A tryptophan in a helical stretch of the target is the most distinctive residue of this site. A second tryptophan lies on a nearby strand, and a glycine-rich loop runs between them. The target is a serine/threonine protein kinase from Nocardia stercoris, possibly just one domain of it, and the binder is a 71-residue miniprotein.

Target sequence: MAAAGPAEASTAWGAASVCGSGYWPLDQHSLGISTVYLAYNGSTDCVVNWLDTAHEGQRTFLGADVETAALRQDDYDFYYHYAGPVRLNAPGQCIYWGGMVGTDANHLSGNWQSGASHCN

Starting binder sequence: YNLELTDEDAEMIIEQLREIRKKLNSITDPEKKKEFKEKLKQGIKLSESQGEEATPEQMKRINELIDEILQ

Co-folded model of the target and the binder:
């Protein structure tokens, strides 16, 4: 049996499934035409920035990022569905997580990163 | 028309919850186990606020597993 693919639409649990086995949704932030999802599996934080239903399948500039004081993972490119997953293992550290969306890197309709969060 | 949770989505949630249970059961440190449960509870509360609608049968399956995990 083929492995199950990611969820078809932007949902919190769909993003957790994209992040991997045993992830659950932890937080999210809307960018208007996409949603940045934060998921967690008990050790690792993961970010996915997923186009809303109206824009799913349209080639769009999307970015996802997760960062600590010392490390950053990001994924910025043109995608049809979502950017990420990007992951960091940051025990006991605050993370900063976010994303961007637009027609290209210089014409963003959404761009956001959290303040320090999820510090345990 | 399209806000109802599909059976495929419900099965995906169940599969994820089963893997979460497996990981929780592997944690031996009571403090880390408690922290794991608290973070999971936060995520479950978030997903309830997303407005997704599950059938009574889907909710029963999902809630039974969540209750087992968080007990």

All structures and binding changes described here were predicted by computer, and none was measured in the lab.

The binder faced the target with two helices. The first lay against the target's Trp13 and the loop from Gly20 to Tyr23, while the second reached Trp13 and the strand from Trp24 to Gln28. Each trial mutated the binder and was compared with the reference, the best design up to that point.

## Trial 1: position 10

The first mutation was alanine 10 to valine, at a position on the first helix with no steady contact with the target. The change was predicted to be harmless, and the reference was kept. Valine made no steady contact either, so its extra bulk presumably had nothing to act on.

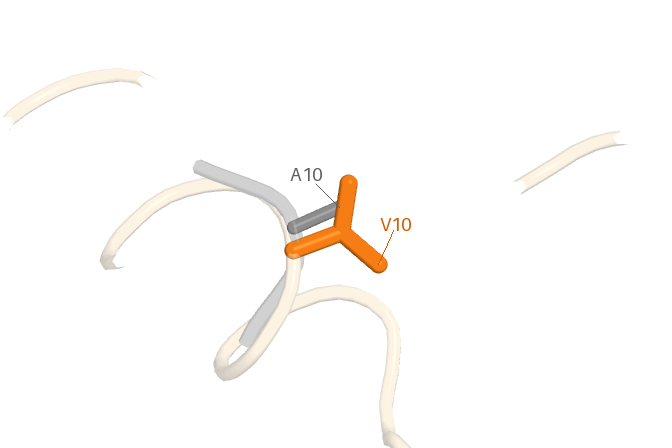
Alanine 10 to valine, with no target residue near enough to draw; close-ups show the old side chain in gray, the new in orange and target residues in blue. In every panel, a dashed line is a polar contact in that particular model; the text counts only contacts that most of the models share.

## Trial 2: position 36

This trial changed phenylalanine 36 to lysine on the second helix, where the ring had rested on the target's Trp24 and Gly42. Predicted binding was about the same, and phenylalanine stayed. Lysine gave up Trp24 but still lay against Gly42, and it hydrogen-bonded to Tyr40 and the Gly42 backbone. Polar contacts apparently made up for the lost aromatic packing.

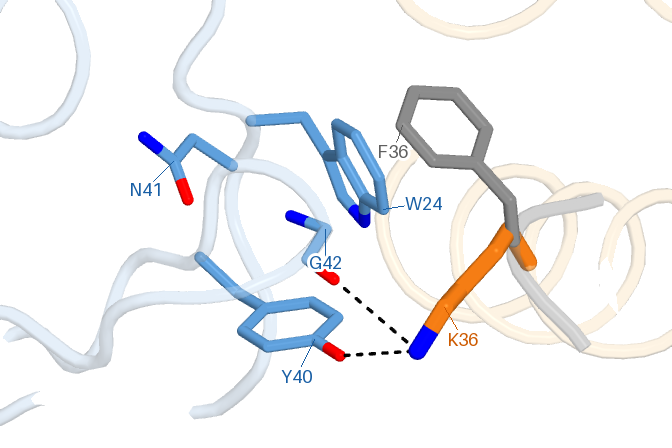
Phenylalanine 36 to lysine, with the target's Trp24, Tyr40, Asn41 and Gly42.

## Trial 3: positions 17 and 50

Two mutations came together, leucine 17 to lysine and glutamine 50 to tyrosine. Leu17 had packed against the target's Trp13, and Gln50 had hydrogen-bonded to its Gln28. The calculation strongly disfavored the pair. No reliable placement of the binder emerged. A charge beside the indole ring could have been costly, as could a bulky ring replacing the glutamine, but the two effects could not be separated.

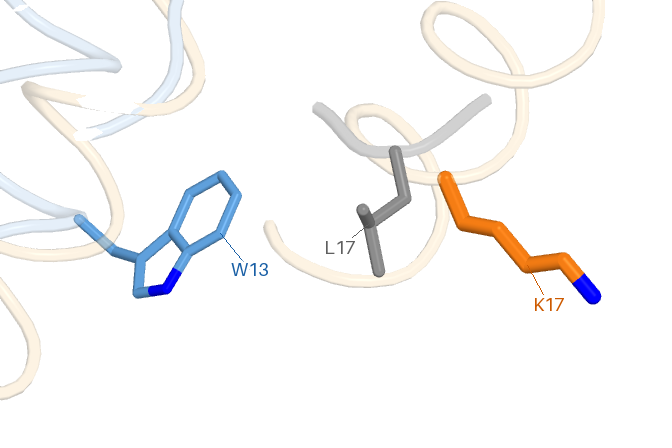
Leucine 17 to lysine beside the target's Trp13, with the variant laid onto the earlier design's pose.

## Trial 4: positions 16 and 46

Next came glutamine 16 to serine with leucine 46 to glutamine. Gln16 had lain against the target's Trp13 and Ser17 while hydrogen-bonding to the backbone of Ala16, Gly20 and Tyr23. Leu46 had covered the target's Leu26 and Asp27.

Predicted binding was much weaker. Ser16 bonded to the backbone of Gly22 and Tyr23, and Gln46 to Asp27, but neither reproduced the old packing. The binder's Met12 also lost Trp13 and Ser17, and its Glu19 lost a hydrogen bond to Ser21. Serine was probably too short to do all that glutamine had done, though the loss of leucine may also have counted.

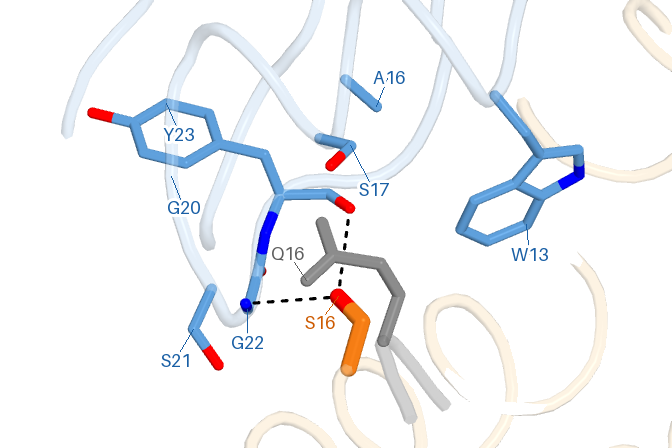
Glutamine 16 to serine, with the target's Trp13, Ala16, Ser17 and Gly20 to Tyr23.

## Trial 5: positions 20 and 46

Here the mutations were isoleucine 20 to threonine and leucine 46 to asparagine. Ile20 had bridged the target's Trp13, Gly22 and Trp24, and Leu46 had sat on Leu26 and Asp27. The variant came out behind in the prediction. Thr20 kept Trp24 and bonded to the Gly22 backbone but no longer reached Trp13, while Asn46 bonded to the Leu26 backbone. Such hydrogen bonds largely replace ones made with water, and likely did not repay the lost nonpolar contact.

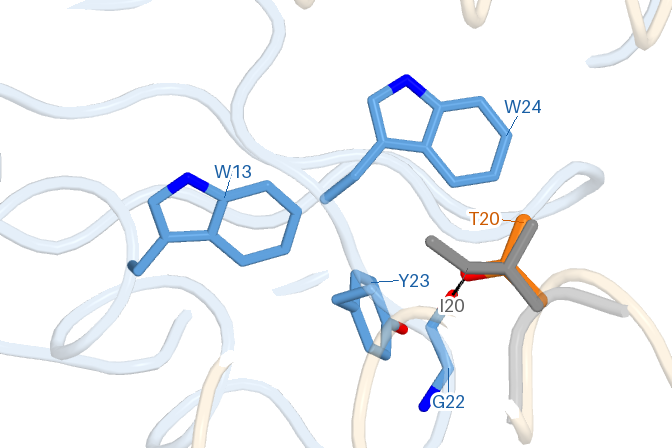
Isoleucine 20 to threonine, with the target's Trp13, Gly22, Tyr23 and Trp24.

## Trial 6: position 51

The mutation was glycine 51 to leucine, at a second-helix position that had no steady target contact. It was predicted to be helpful, and the variant became the reference. Leu51 only grazed the target's Trp13, but the neighboring Gln50 now packed against the target's Thr11 and hydrogen-bonded to it and to the Ala12 backbone. The benefit may have been indirect: leucine favors a helix more than glycine does, and could have steadied this segment against the target.

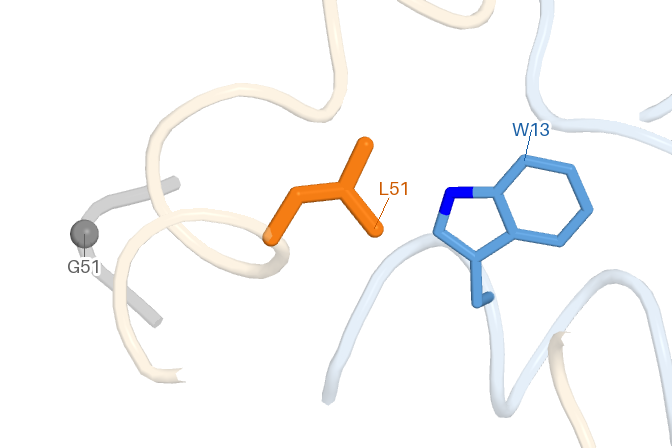
Glycine 51 to leucine near the target's Trp13, with the old binder laid onto the new pose.

## Trial 7: position 12

On the first helix, methionine 12 to tyrosine replaced a side chain that had touched the target's Trp13 and Ser17. This was predicted to be very harmful. Tyr12 kept Ser17 but left Trp13 for Gly5 and Pro6. The binder's Gln16 lost Ser17 and its backbone bonds to Gly20 and Tyr23, gaining one to Gly22. The rigid ring seems to have unsettled that glutamine, at a cost that new contacts elsewhere did not cover.

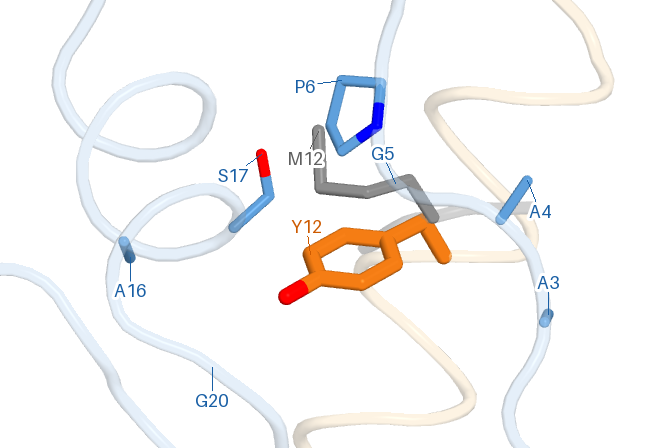
Methionine 12 to tyrosine, with the target's Ala3 to Pro6, Ala16, Ser17 and Gly20.

## Trial 8: position 47

This trial tested serine 47 to tyrosine. The serine had nestled against the target's Trp13 and hydrogen-bonded to it. The calculation disfavored the change. Tyr47 spread over the target's Ala12 and Pro25 to Gln28, bonding to Gln28 and the Asp27 backbone. However, the Trp13 contacts went, and the binder's Leu46 lost its hold on Pro25, Leu26 and Asp27. The tyrosine apparently won its surface at its neighbor's expense.

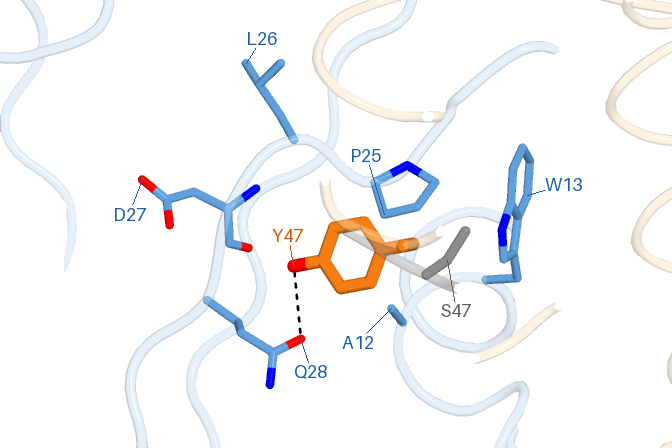
Serine 47 to tyrosine, with the target's Ala12, Trp13 and Pro25 to Gln28.

## Trial 9: position 13

The mutation isoleucine 13 to tyrosine altered another binder residue that had pressed on the target's Trp13. The variant fell far behind in the prediction, and its position on the target was uncertain. With no dependable contacts to inspect, a plausible guess is that the space beside the indole could not take a long ring with a polar tip.

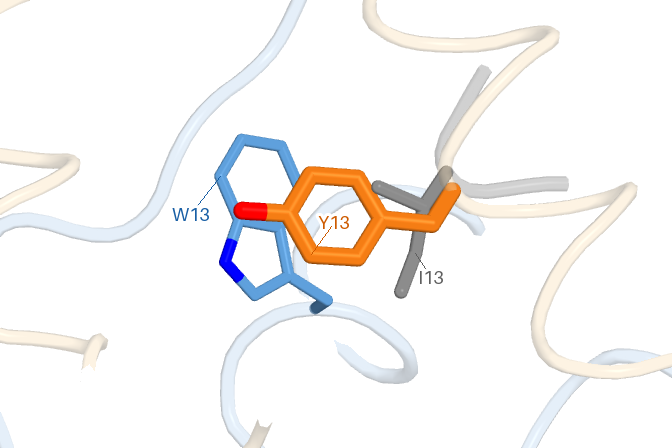
Isoleucine 13 to tyrosine, next to the target's Trp13.

## Trial 10: positions 39 and 43

The second helix received lysine 39 to serine and glycine 43 to tyrosine. Lys39 had lain along the target's Tyr40 and hydrogen-bonded through its own backbone to Trp24. Gly43 had just brushed Trp24 and Pro25.

Predicted binding was far weaker, and no trustworthy complex was obtained. A glycine this close to the target may mark a place with little room for a side chain. Shortening the lysine could also have cost the packing on Tyr40.

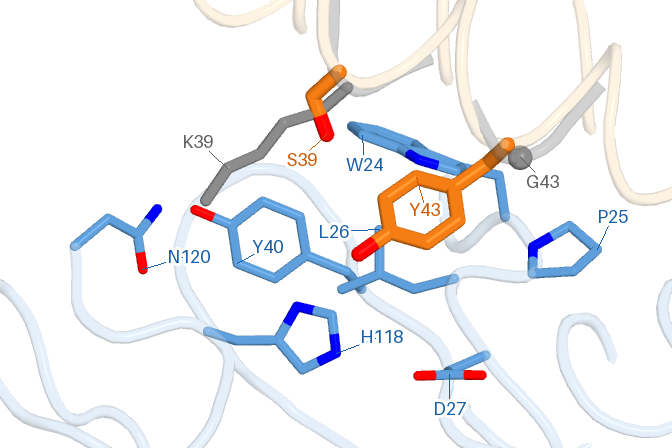
Glycine 43 to tyrosine and lysine 39 to serine, laid onto the earlier design's pose, with the target's Trp24 to Asp27, Tyr40, His118 and Asn120.

## Trial 11: positions 12 and 46

This variant combined methionine 12 to histidine with leucine 46 to aspartate. In the reference, Met12 touched the target's Trp13 and Ser17, and Leu46 covered its Pro25, Leu26 and Asp27. The pair was strongly disfavored by the calculation. His12 held no steady contact, and Asp46 scarcely reached Leu26. The binder's Glu19 also slipped off Ser21, and its Ser47 stopped packing on Trp13. Lost nonpolar contact at either position could explain the result, perhaps along with repulsion between the new aspartate and the target's Asp27.

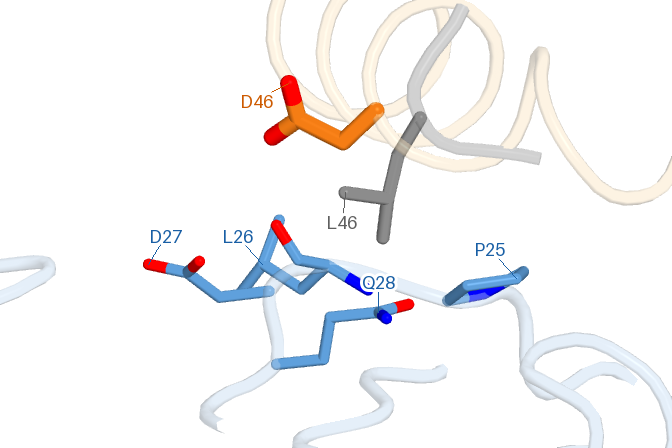
Leucine 46 to aspartate, with the target's Pro25, Leu26, Asp27 and Gln28.

## Trial 12: positions 46 and 50

The mutations were leucine 46 to phenylalanine and glutamine 50 to glutamate. Leu46 had covered the target's Pro25 to Asp27. Gln50 had packed against Thr11 and Trp13, with hydrogen bonds to Thr11 and the backbone of Ala12 and Trp13.

Predicted binding was much stronger, and both mutations entered the reference. Phe46 extended the packing to Gln28, Glu50 kept the glutamine's contacts, and the binder's Leu51 now settled against Trp13. The broad ring may have covered the strand better, and a carboxylate is a good acceptor for backbone NH groups near the start of a helix. Neither mutation was tried alone, so the gain belonged to the pair.

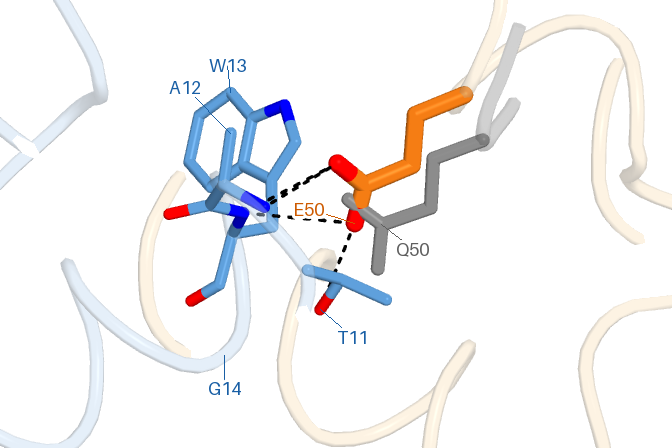
Glutamine 50 to glutamate, with the target's Thr11, Ala12, Trp13 and Gly14.

## Trial 13: position 40

With leucine 40 to tryptophan, the run changed a residue that had leaned on the target's Trp24. The mutation was predicted to be very harmful. Trp40 still met Trp24, but the binder's Phe46 lost Pro25 and Gln28, and its Glu50 lost the bond to Thr11. The larger ring probably nudged the second helix and loosened contacts farther along it.

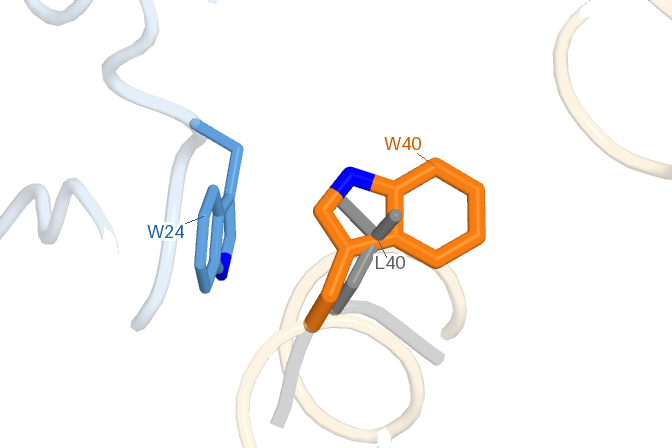
Leucine 40 to tryptophan, against the target's Trp24.

## Trial 14: positions 36 and 51

This trial paired phenylalanine 36 to tyrosine with leucine 51 to arginine. Phe36 had rested on the target's Trp24 and Gly42, and Leu51 on its Trp13. The variant came out far behind in the prediction. Tyr36 kept the same partners, whereas Arg51 made only glancing contact with Trp13. That points to the loss of leucine, though without isolating it, and a new bond from the binder's Lys39 to Tyr40 evidently did not compensate.

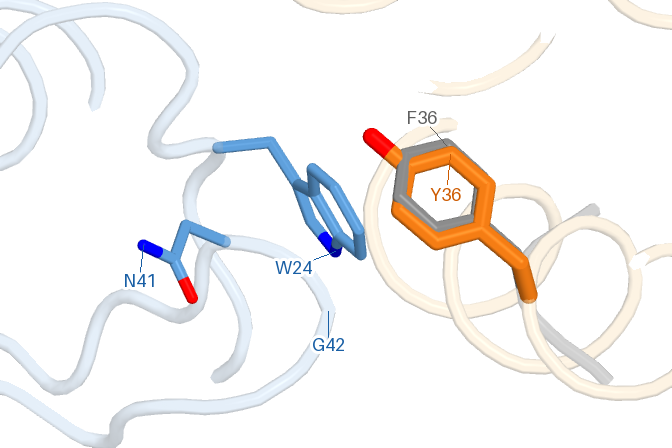
Phenylalanine 36 to tyrosine, with the target's Trp24, Asn41 and Gly42.

## Trial 15: position 23

The mutation was lysine 23 to isoleucine on the first helix, where the lysine was now only lightly touching the target's Asn41. The calculation strongly disfavored it. Ile23 skimmed Gly22 and Asn41, and the binder shifted, losing the bonds from its Lys39 backbone to Trp24 and from its Glu50 to Thr11. The faint contacts at position 23 did not explain so large an effect.

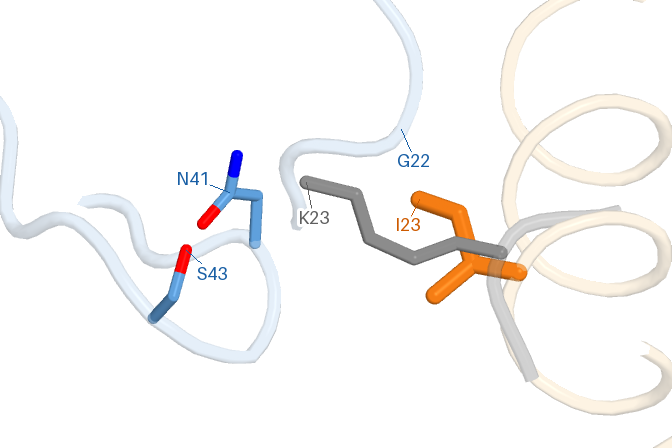
Lysine 23 to isoleucine, with the target's Gly22, Asn41 and Ser43.

## Trial 16: positions 36 and 46

Here phenylalanine 36 to tryptophan accompanied phenylalanine 46 to leucine. Phe36 had touched the target's Trp24 and Gly42, and Phe46 had spanned Pro25 to Gln28. Predicted binding was much weaker. Trp36 added contact with Asn41 and a bond to the Gly42 backbone, while Leu46 missed Leu26. The binder's Glu19 and Ser47 lost their packing on Ser21 and Trp13, respectively. This fitted a preference for phenylalanine at 46, but the bulkier tryptophan could also have been responsible.

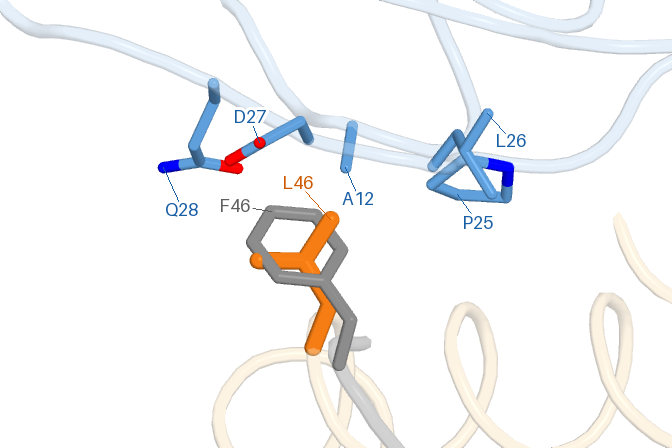
Phenylalanine 46 to leucine, with the target's Ala12 and Pro25 to Gln28.

## The resulting design

The best design was that of trial 12, carrying glycine 51 to leucine, leucine 46 to phenylalanine and glutamine 50 to glutamate. It came out far ahead of the start in the prediction, with a confidently modelled interface.

Final binder sequence: YNLELTDEDAEMIIEQLREIRKKLNSITDPEKKKEFKEKLKQGIKFSESELEEATPEQMKRINELIDEILQ

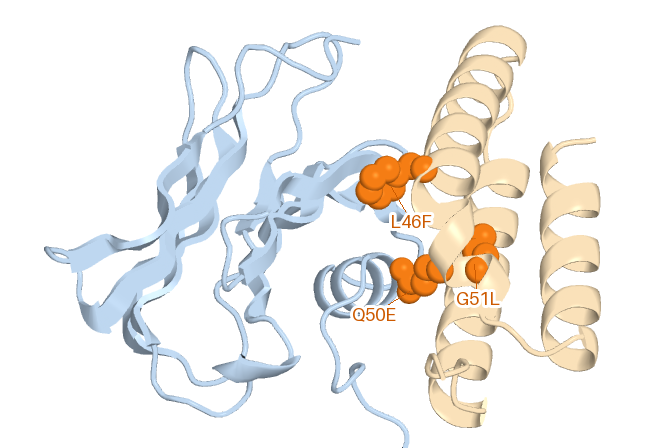
The final complex, with the target in pale blue, the binder in pale orange and the side chains that differ from the start as orange spheres.

The predictions favored surrounding the target's Trp13 with the binder's aliphatic Ile13, Ile20, Ile44 and Leu51, plus a small, hydrogen-bonding Ser47. The target's Trp24 was met by Ile20, Phe36 and Leu40, with Lys39 bonding to it through the backbone and lying along Tyr40. The strand from Pro25 to Gln28 seemed to suit a broad nonpolar side chain at binder position 46, and the best design had phenylalanine there together with glutamate at 50.

The favored polar residues were long enough both to pack and to reach target backbone: Gln16 at the glycine-rich loop, and Glu50 at Thr11 to Trp13. Positions 10 and 36 tolerated valine and lysine, respectively, whereas flexible Met12 and lightly engaged Lys23 appeared worth keeping.

The calculation disfavored larger aromatic rings at positions 12, 13, 40 and 47, even where they added contacts. It also disfavored every variant with a polar or charged residue at 17, 20, 46 or 51, with serine at 16, or with tyrosine replacing Gly43, although each of those came with a second mutation.